Client: The target is an Arm DNA-binding domain-containing protein from Gammaproteobacteria.

Target sequence: MAITDAWLRATQGKPYKGKPEVTHRDGLGVRVSPKGKITWIYRVIYLSKPIKMKLGEYPAMKMRDALRERDKKAELVMLGVDPRVGVNLS

Starting nanobody: QVQLQESGGGLVQAGGSLRLSCAASGTTSRRVVPGWYRQAPGKERELVAGILYLGMTIYADSVKGRFTISRDNAKNTVYLQMNSLKPEDTAVYYCAVYARGLIIFGDFDRYWGQGTQVTVSS

Predicted complex (target, then binder):
């Protein structure tokens, strides 16, 4: 299942009765509150354990931004770094 | 299939400098994220420095300000400039790359070099 821009616009800030978490792809998805607050979530395996982290909130963070943040976190995992902790990127 | 060859290791006095090189050969159609790692006797291998796909760099706290990772894409080579070396930096240094896209399960192909010894005398 893939999340679309149209769905995000239609869902944001409105009463929501759907699934509390909706998957996009490759570990990216959203959490949606009953009042339609949309939070970008990334799920990945790190050191053999599933982990989950918040990337940001829609609409301040759009799909394109969420994909970029997901990519950064994934590359930290590939290097062996915990993506949930802050790192100084140069 | 990717093959990595490290060079530039050796014996150096404390306070000195070395530049490590990691030349890559072979083919991949996938995004690569290169890194330098080191392993001292009796210790686990640790990340020293890495380059994310968009060029951002990351360093272990113990080497920040002293080591610099860089790459030359035309030569398929990754460098580690090591300045102000300390005896604690003594280790076998390995370069590694992974050649796979985004992975939610953490399993990916990582390619390692054979390692190059760096010895820092007091």
């Amino acid at each position: 299942m893939a999340i679309t821009d149209a769905w995000l616009r239609a869902t944001q800030g409105k009463p929501y009765k759907g699934k509390p978490e909706v998957t996009h792809r490759d570990g990216l998805g959203v959490r949606v509150s009953p009042k339609g607050k949309i939070t970008w979530i990334y799920r990945v395996i790190y050191l053999s354990k599933p982990i989950k982290m918040k990337l940001g909130e829609y609409p301040a963070m759009k799909m394109r931004d969420a994909l970029r943040e997901r990519d950064k976190k994934a590359e930290l995992v590939m290097l062996g770094v915990d993506p949930r902790v802050g790192v100084n990127l140069s | 299939q990717v093959q990595l060859q490290e060079s530039g290791g050796g014996l150096v006095q404390a306070g000195g400098s070395l530049r490590l090189s990691c030349a890559a050969s072979g083919t991949t159609s996938r995004r690569v994220v290169p890194g330098w790692y080191r392993q001292a006797p009796g210790k686990e291998r640790e990340l020293v420095a890495g380059i994310l796909y968009l060029g951002m760099t990351i360093y272990a706290d113990s080497v920040k300000g002293r080591f610099t990772i860089s790459r030359d894409n035309a030569k398929n080579t990754v460098y580690l400039q090591m300045n102000s070396l300390k005896p604690e930096d003594t280790a076998v240094y390995y370069c590694a790359v992974y050649a796979r896209g985004l992975i939610i399960f953490g399993d990916f192909d990582r390619y390692w070099g054979q390692g190059t010894q760096v010895t820092v005398s007091s």

Consultant: All structures here are computed, and every statement about binding rests on a prediction for the interface, not a measurement.

Client: Numbering each chain sequentially, what do G55S, T57A and Y98D do to the nanobody?

Consultant: The modelled interaction gets much weaker. In the starting design's CDR2, G55 grazes target S90 and T57 forms a backbone hydrogen bond with it, while Y98 in CDR3 rests on target M78. The candidate has no reliable placement, so the loss cannot be traced to one replacement. The start remains the incumbent, the design to beat.

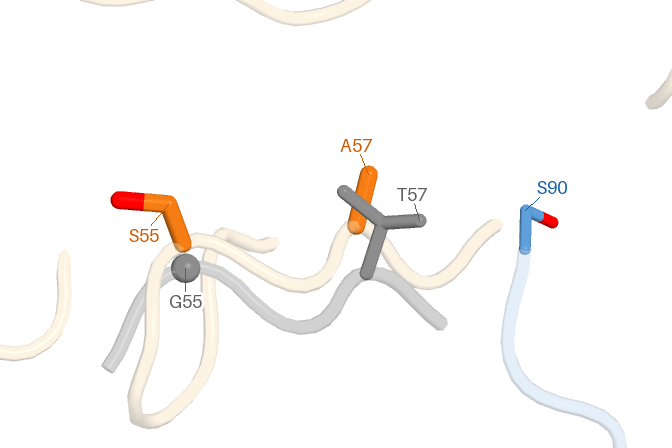
T57A and G55S near target S90, with old side chains gray, new ones orange and target residues blue. Dashes in these pictures mark polar contacts in a single prediction; the text goes by what most predictions agree on, which may be fewer bonds.

Client: What about G35L, G55P and F108Y?

Consultant: That set is computed to be strongly unfavorable. G35 in CDR1 lies at the edge of target L79, G55 is near S90, and F108 in CDR3 lies against target M78. Replacing glycines adds bulk and restricts the backbone, which may matter, but no trustworthy complex emerges to show it.

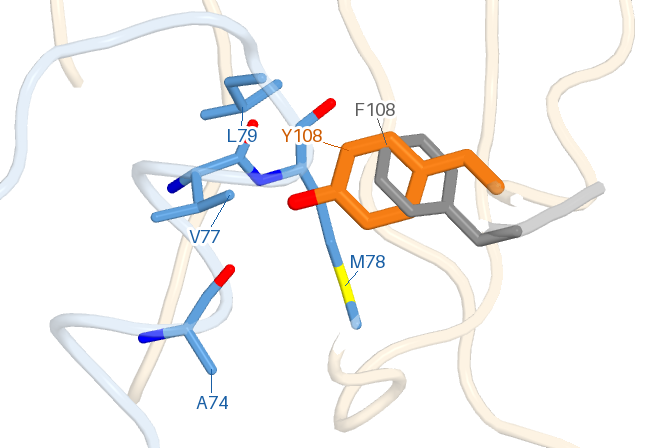
F108Y with target A74, V77, M78 and L79, overlaid on the incumbent's pose.

Client: Suppose we take V33D, L52F and F108H.

Consultant: The modelled interaction weakens. V33 in CDR1 sits on target E75 and L79, L52 in CDR2 on E75 and L89, and F108 on M78. The new arrangement is uncertain, though an aspartate beside E75 could be repelled.

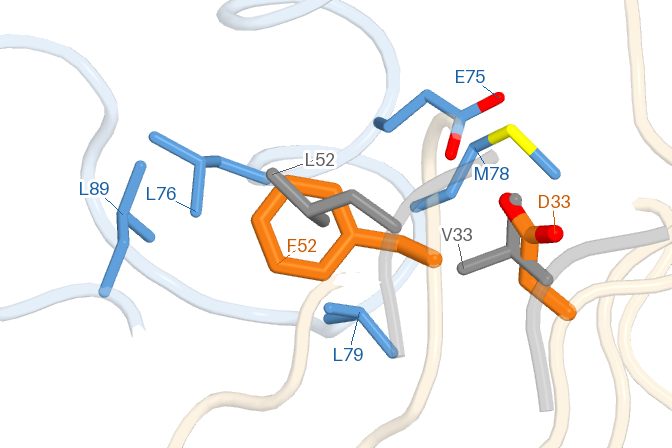
L52F and V33D with target E75, L76, M78, L79 and L89.

Client: And Y98D alone?

Consultant: It is computed to be unfavorable, and the binder no longer docks convincingly. The aromatic ring that covered target M78 gives way to a short, charged side chain. I infer that a carboxylate is a poor neighbor for that nonpolar methionine.

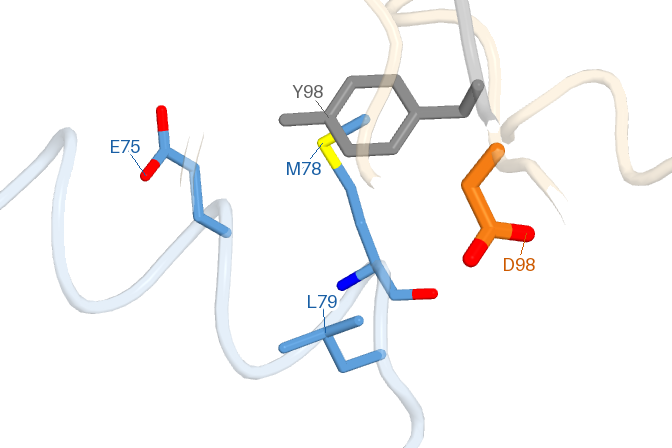
Y98D with target E75, M78 and L79.

Client: How does R110F fare?

Consultant: This replacement makes the modelled interaction far weaker. R110 in CDR3 hydrogen-bonds to the backbone of target M78, near the end of a helix, where exposed carbonyls welcome a positively charged donor. A phenylalanine side chain cannot fill that role, which may be why no dependable pose is found.

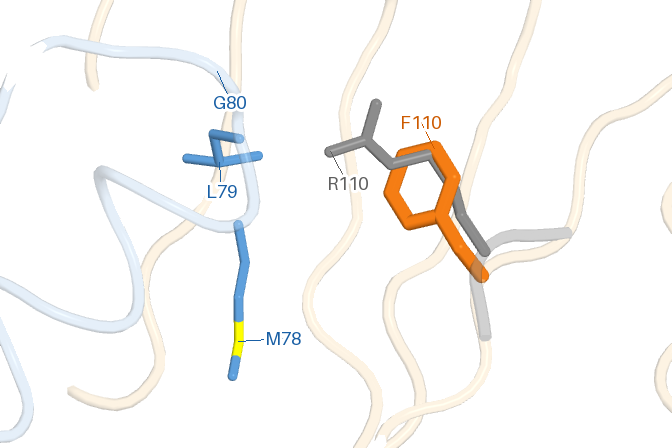
R110F with target M78, L79 and G80, overlaid on the incumbent's pose.

Client: What happens with L52K, Y53E and T57E in CDR2?

Consultant: Together they are computed to be highly unfavorable. In the incumbent, L52 lies against target E75 and L89, Y53 makes a backbone hydrogen bond to E75, and T57 pairs with the backbone of S90. Added charges may suit this partly greasy surface poorly, but the candidate's position is unresolved.

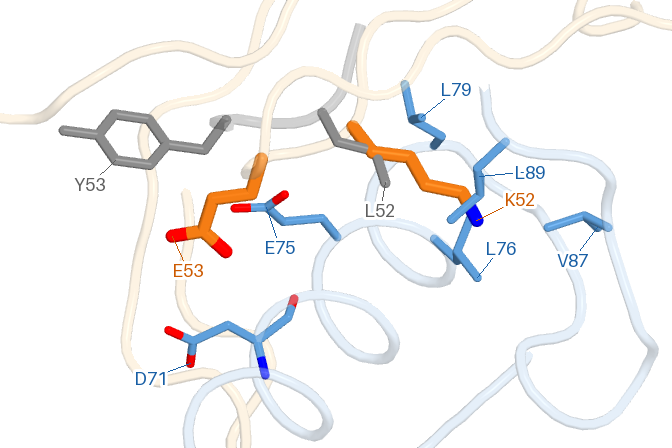
L52K and Y53E with target D71, E75, L79 and L89, overlaid on the incumbent's pose.

Client: Take G35L by itself.

Consultant: The modelled interaction gets weaker. The glycine only brushes target L79, and leucine yields no credible complex. Although nonpolar like L79, it may be too large for the space.

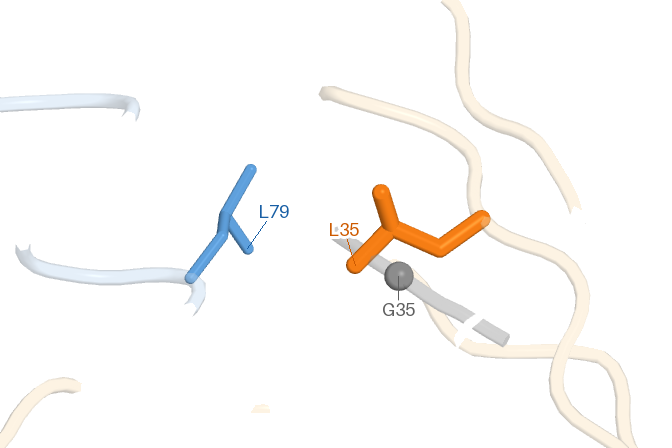
G35L beside target L79.

Client: And G35D with L102F?

Consultant: The pair is computed to be very unfavorable, with the docking left in doubt. L102 in CDR3 has no lasting contact to lose, while position 35 gains bulk and charge near target L79. That fits a need for something small at 35, though L102F may contribute.

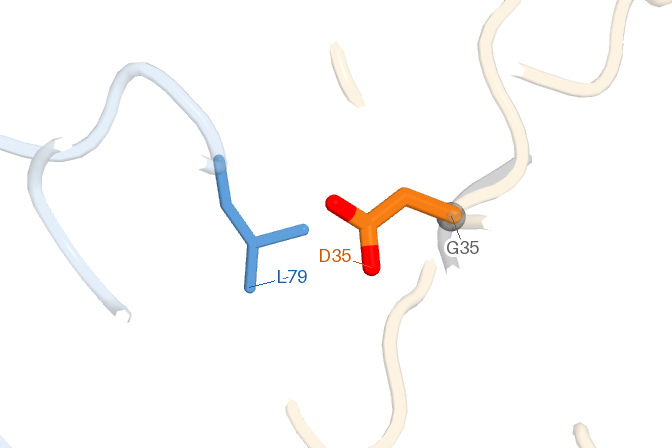
G35D beside target L79, overlaid on the incumbent's pose.

Client: What does V33P do?

Consultant: The modelled interaction gets stronger, and this candidate becomes the incumbent. Proline keeps valine's contacts with target E75 and L79 and adds M78. Its compact ring probably fits the helix surface while stiffening CDR1. Nearby, binder V32 now leans on M78, Y37 on L79 and Y53 on E75, although L52 leaves L89 and Y98 leaves M78.

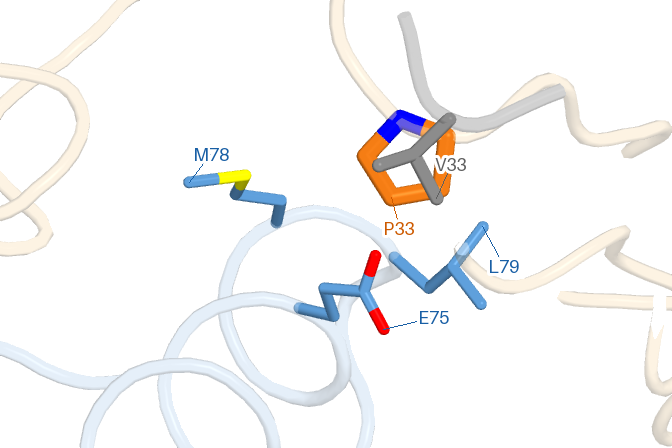
V33P with target E75, M78 and L79.

Client: From there, what about P33H and I58L?

Consultant: The modelled interaction weakens sharply. P33 nestles among target E75, M78 and L79, and I58 in CDR2 now meets L79. A larger, polar histidine could disturb that fit, but with no settled pose neither replacement can be singled out.

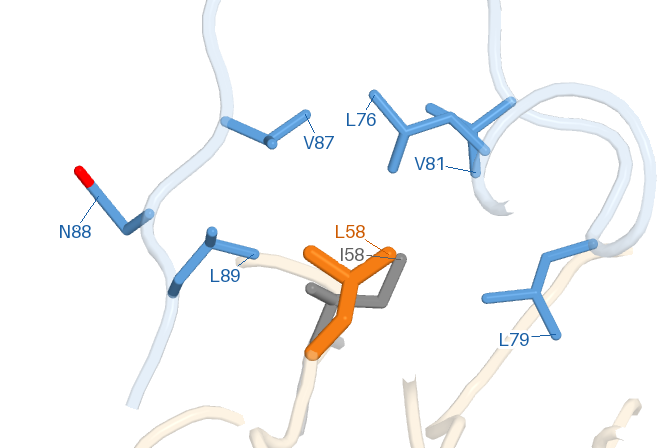
I58L with target L76, L79, V81, V87 and L89.

Client: How does F108Y do on its own?

Consultant: It is computed to be unfavorable. Tyrosine covers target V77 and M78 just as phenylalanine does, but binder I104 loses its backbone hydrogen bond to target Y42 and its contact with R70. Binder F105 gains target I45, and I58 moves from L79 to V87. The extra hydroxyl may shift CDR3, though the unchanged local contacts do not explain the decline.

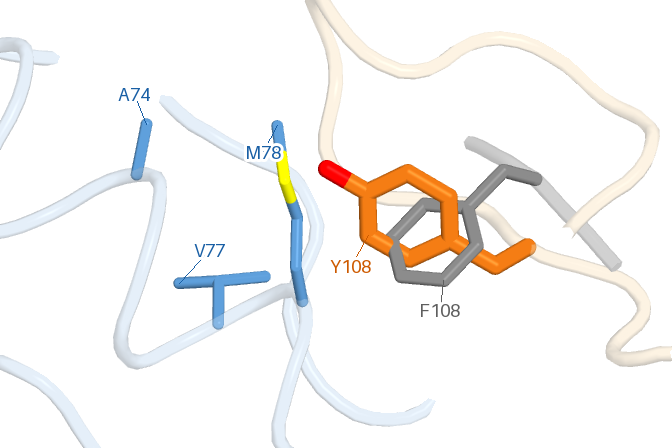
F108Y with target A74, V77 and M78.

Client: Consider I103G, I104S and G106D in CDR3.

Consultant: These leave the modelled interaction weaker. In the incumbent, I103 touches target M78, I104 lies on D26 and R70 while its backbone bonds to Y42, and G106 skims V44, I45 and V77. Stripping nonpolar bulk and adding charge could unseat the loop, but the new geometry is unreliable.

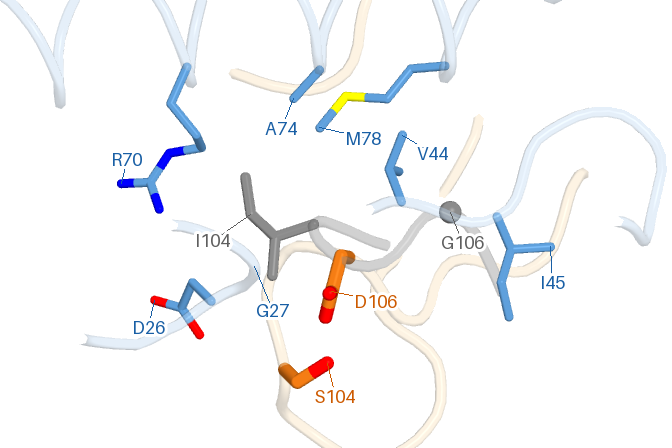
I104S and G106D with target D26, V44, I45 and R70, overlaid on the incumbent's pose.

Client: What about F105H with F108Y?

Consultant: The computed effect is strongly unfavorable, and no clear pose remains. F105 rests on target D26 and pairs its backbone with I45, while F108 covers V77 and M78. Both rings become more polar, which may unsettle CDR3, and F108Y is already a predicted liability alone.

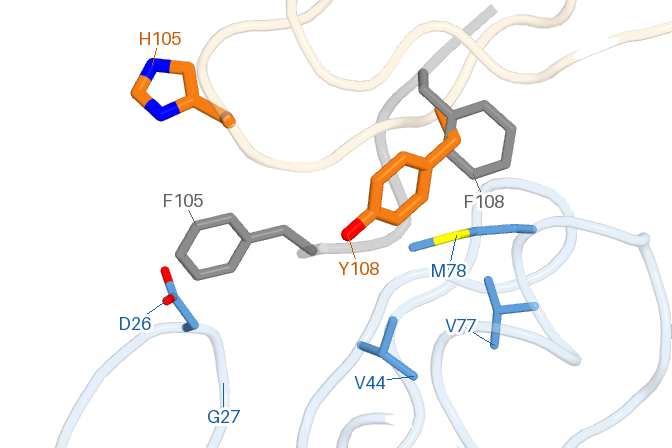
F105H and F108Y with target D26, V44, V77 and M78, overlaid on the incumbent's pose.

Client: And P33L, Y53G and F105Q?

Consultant: The modelled interaction gets weaker. L33 keeps target E75 but loses M78 and L79. G53 retains the backbone hydrogen bond to E75 without the ring's packing, and Q105 lets go of D26 and I45. Binder V32, Y37 and I104 also lose contacts. Y98 picks up target M78 and L79, and I58 picks up V87, apparently too little to compensate.

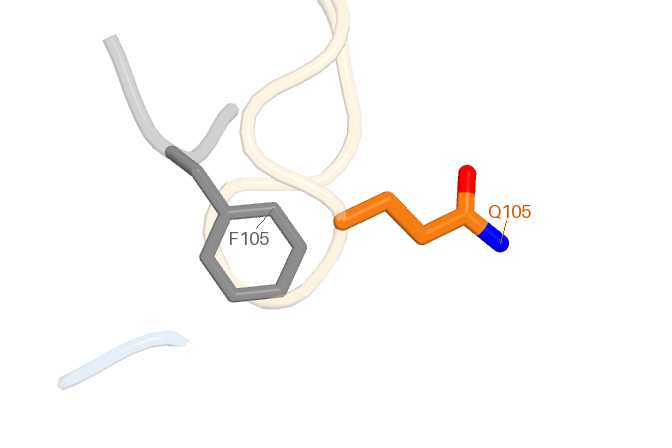
F105Q, with the incumbent overlaid on the new pose and no target residue close enough to draw.

Client: What comes of P34W with I58L?

Consultant: This pair is computed to be favorable, and both enter the incumbent. Position 34 in CDR1 scarcely reaches target L79 before or after, whereas L58 trades L79 for V87 and L89, a nonpolar patch suited to leucine. Binder L52 regains L89, M56 meets K72 and Y98 returns to M78, while the packing that V32, Y37 and Y53 gained with V33P lapses. The visible change is at 58, but tryptophan could act indirectly by reshaping CDR1, so credit stays with the pair.

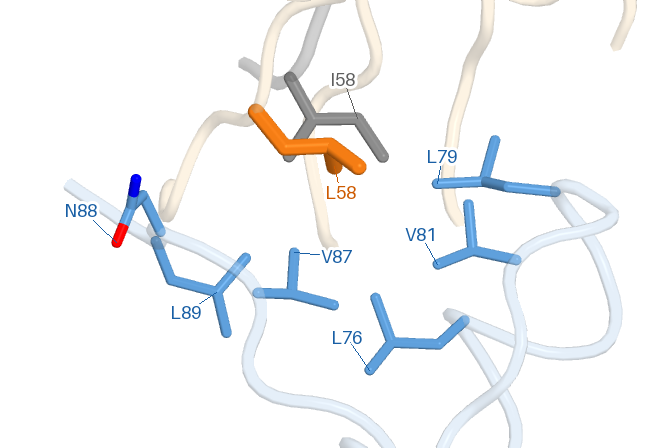
I58L with target L79, V81, V87 and L89.

Client: On that background, how about Y98P, F105Y and F108Y?

Consultant: The modelled interaction strengthens, and the incumbent takes up all three. P98 keeps the contact with target M78, and Y105 settles onto I45, which phenylalanine only grazed. Y108 loses its hold on M78, and binder I103 leaves V77 and M78, while R110 gains a hydrogen bond to the backbone of L79. I infer that CDR3 rearranges, which may explain why F108Y is tolerated here. No individual replacement can claim the gain.

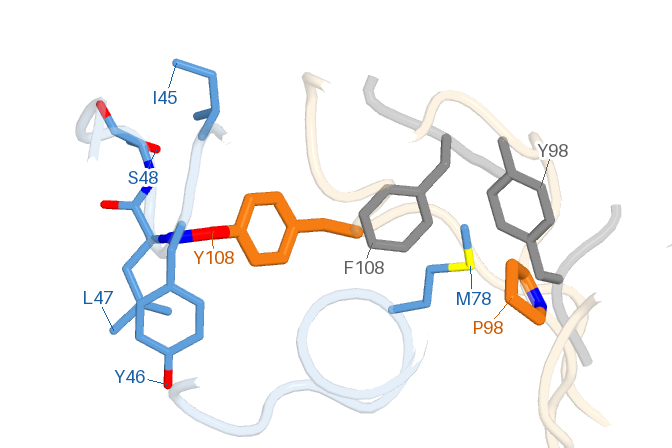
F108Y and Y98P with target I45, Y46 and M78, the earlier binder overlaid on the new pose.

Client: What about P33Y, L52E and L54Q?

Consultant: They are computed to be strongly unfavorable, so the incumbent stands. P33 sits on target E75, M78 and L79, L52 on E75 and L89, and L54 in CDR2 has no persistent partner. Tyrosine may crowd the helix and glutamate may repel E75, but the candidate cannot be placed with confidence.

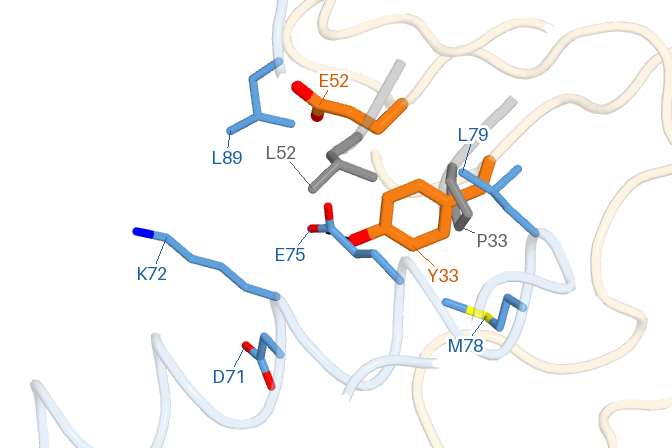
P33Y and L52E with target E75, M78, L79 and L89.

Client: Which design is best overall?

Consultant: The one carrying V33P, P34W, I58L, Y98P, F105Y and F108Y. Its modelled interaction is far stronger than the start's, and its interface is confidently predicted.

Final sequence: QVQLQESGGGLVQAGGSLRLSCAASGTTSRRVPWGWYRQAPGKERELVAGILYLGMTLYADSVKGRFTISRDNAKNTVYLQMNSLKPEDTAVYYCAVPARGLIIYGDYDRYWGQGTQVTVSS

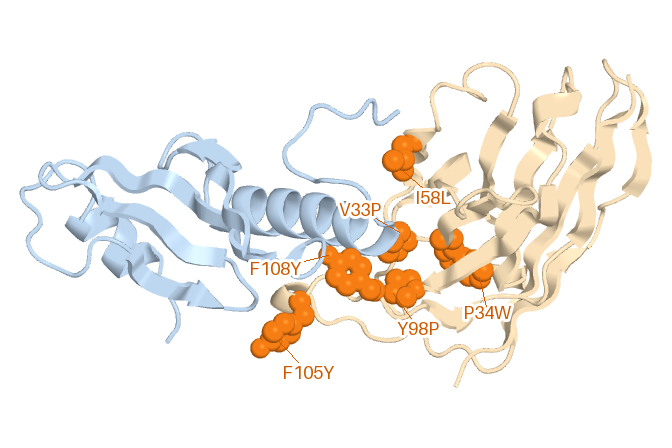
The final complex, with the target pale blue, the binder pale orange and side chains that differ from the start as orange spheres.

Client: So what does this target want from a binder?

Consultant: The predictions favor compact nonpolar side chains around the target's E75, M78 and L79, supplied by binder V32, P33, L47 and P98, with proline at 33 best supported. They also favor hydrogen-bond donors to the backbone of M78 and L79, from binder R110 and Y37.

In CDR2, hydrophobic L52, M56 and L58 together cover target V87 and L89, while Y53 and T57 use their backbones to bond to E75 and S90. In CDR3, I103 and I104 rest near target D26 and make backbone hydrogen bonds to Y42 and I45 respectively, and aromatic Y105 lies on I45.

The predictions argue against leucine at binder 35, aspartate at 98, phenylalanine in place of R110, and F108Y without its accompanying replacements. More tentatively, since these appear only in combinations, they disfavor bulky or charged residues at 33, charge at 52, and small or strongly polar residues at 103 to 105.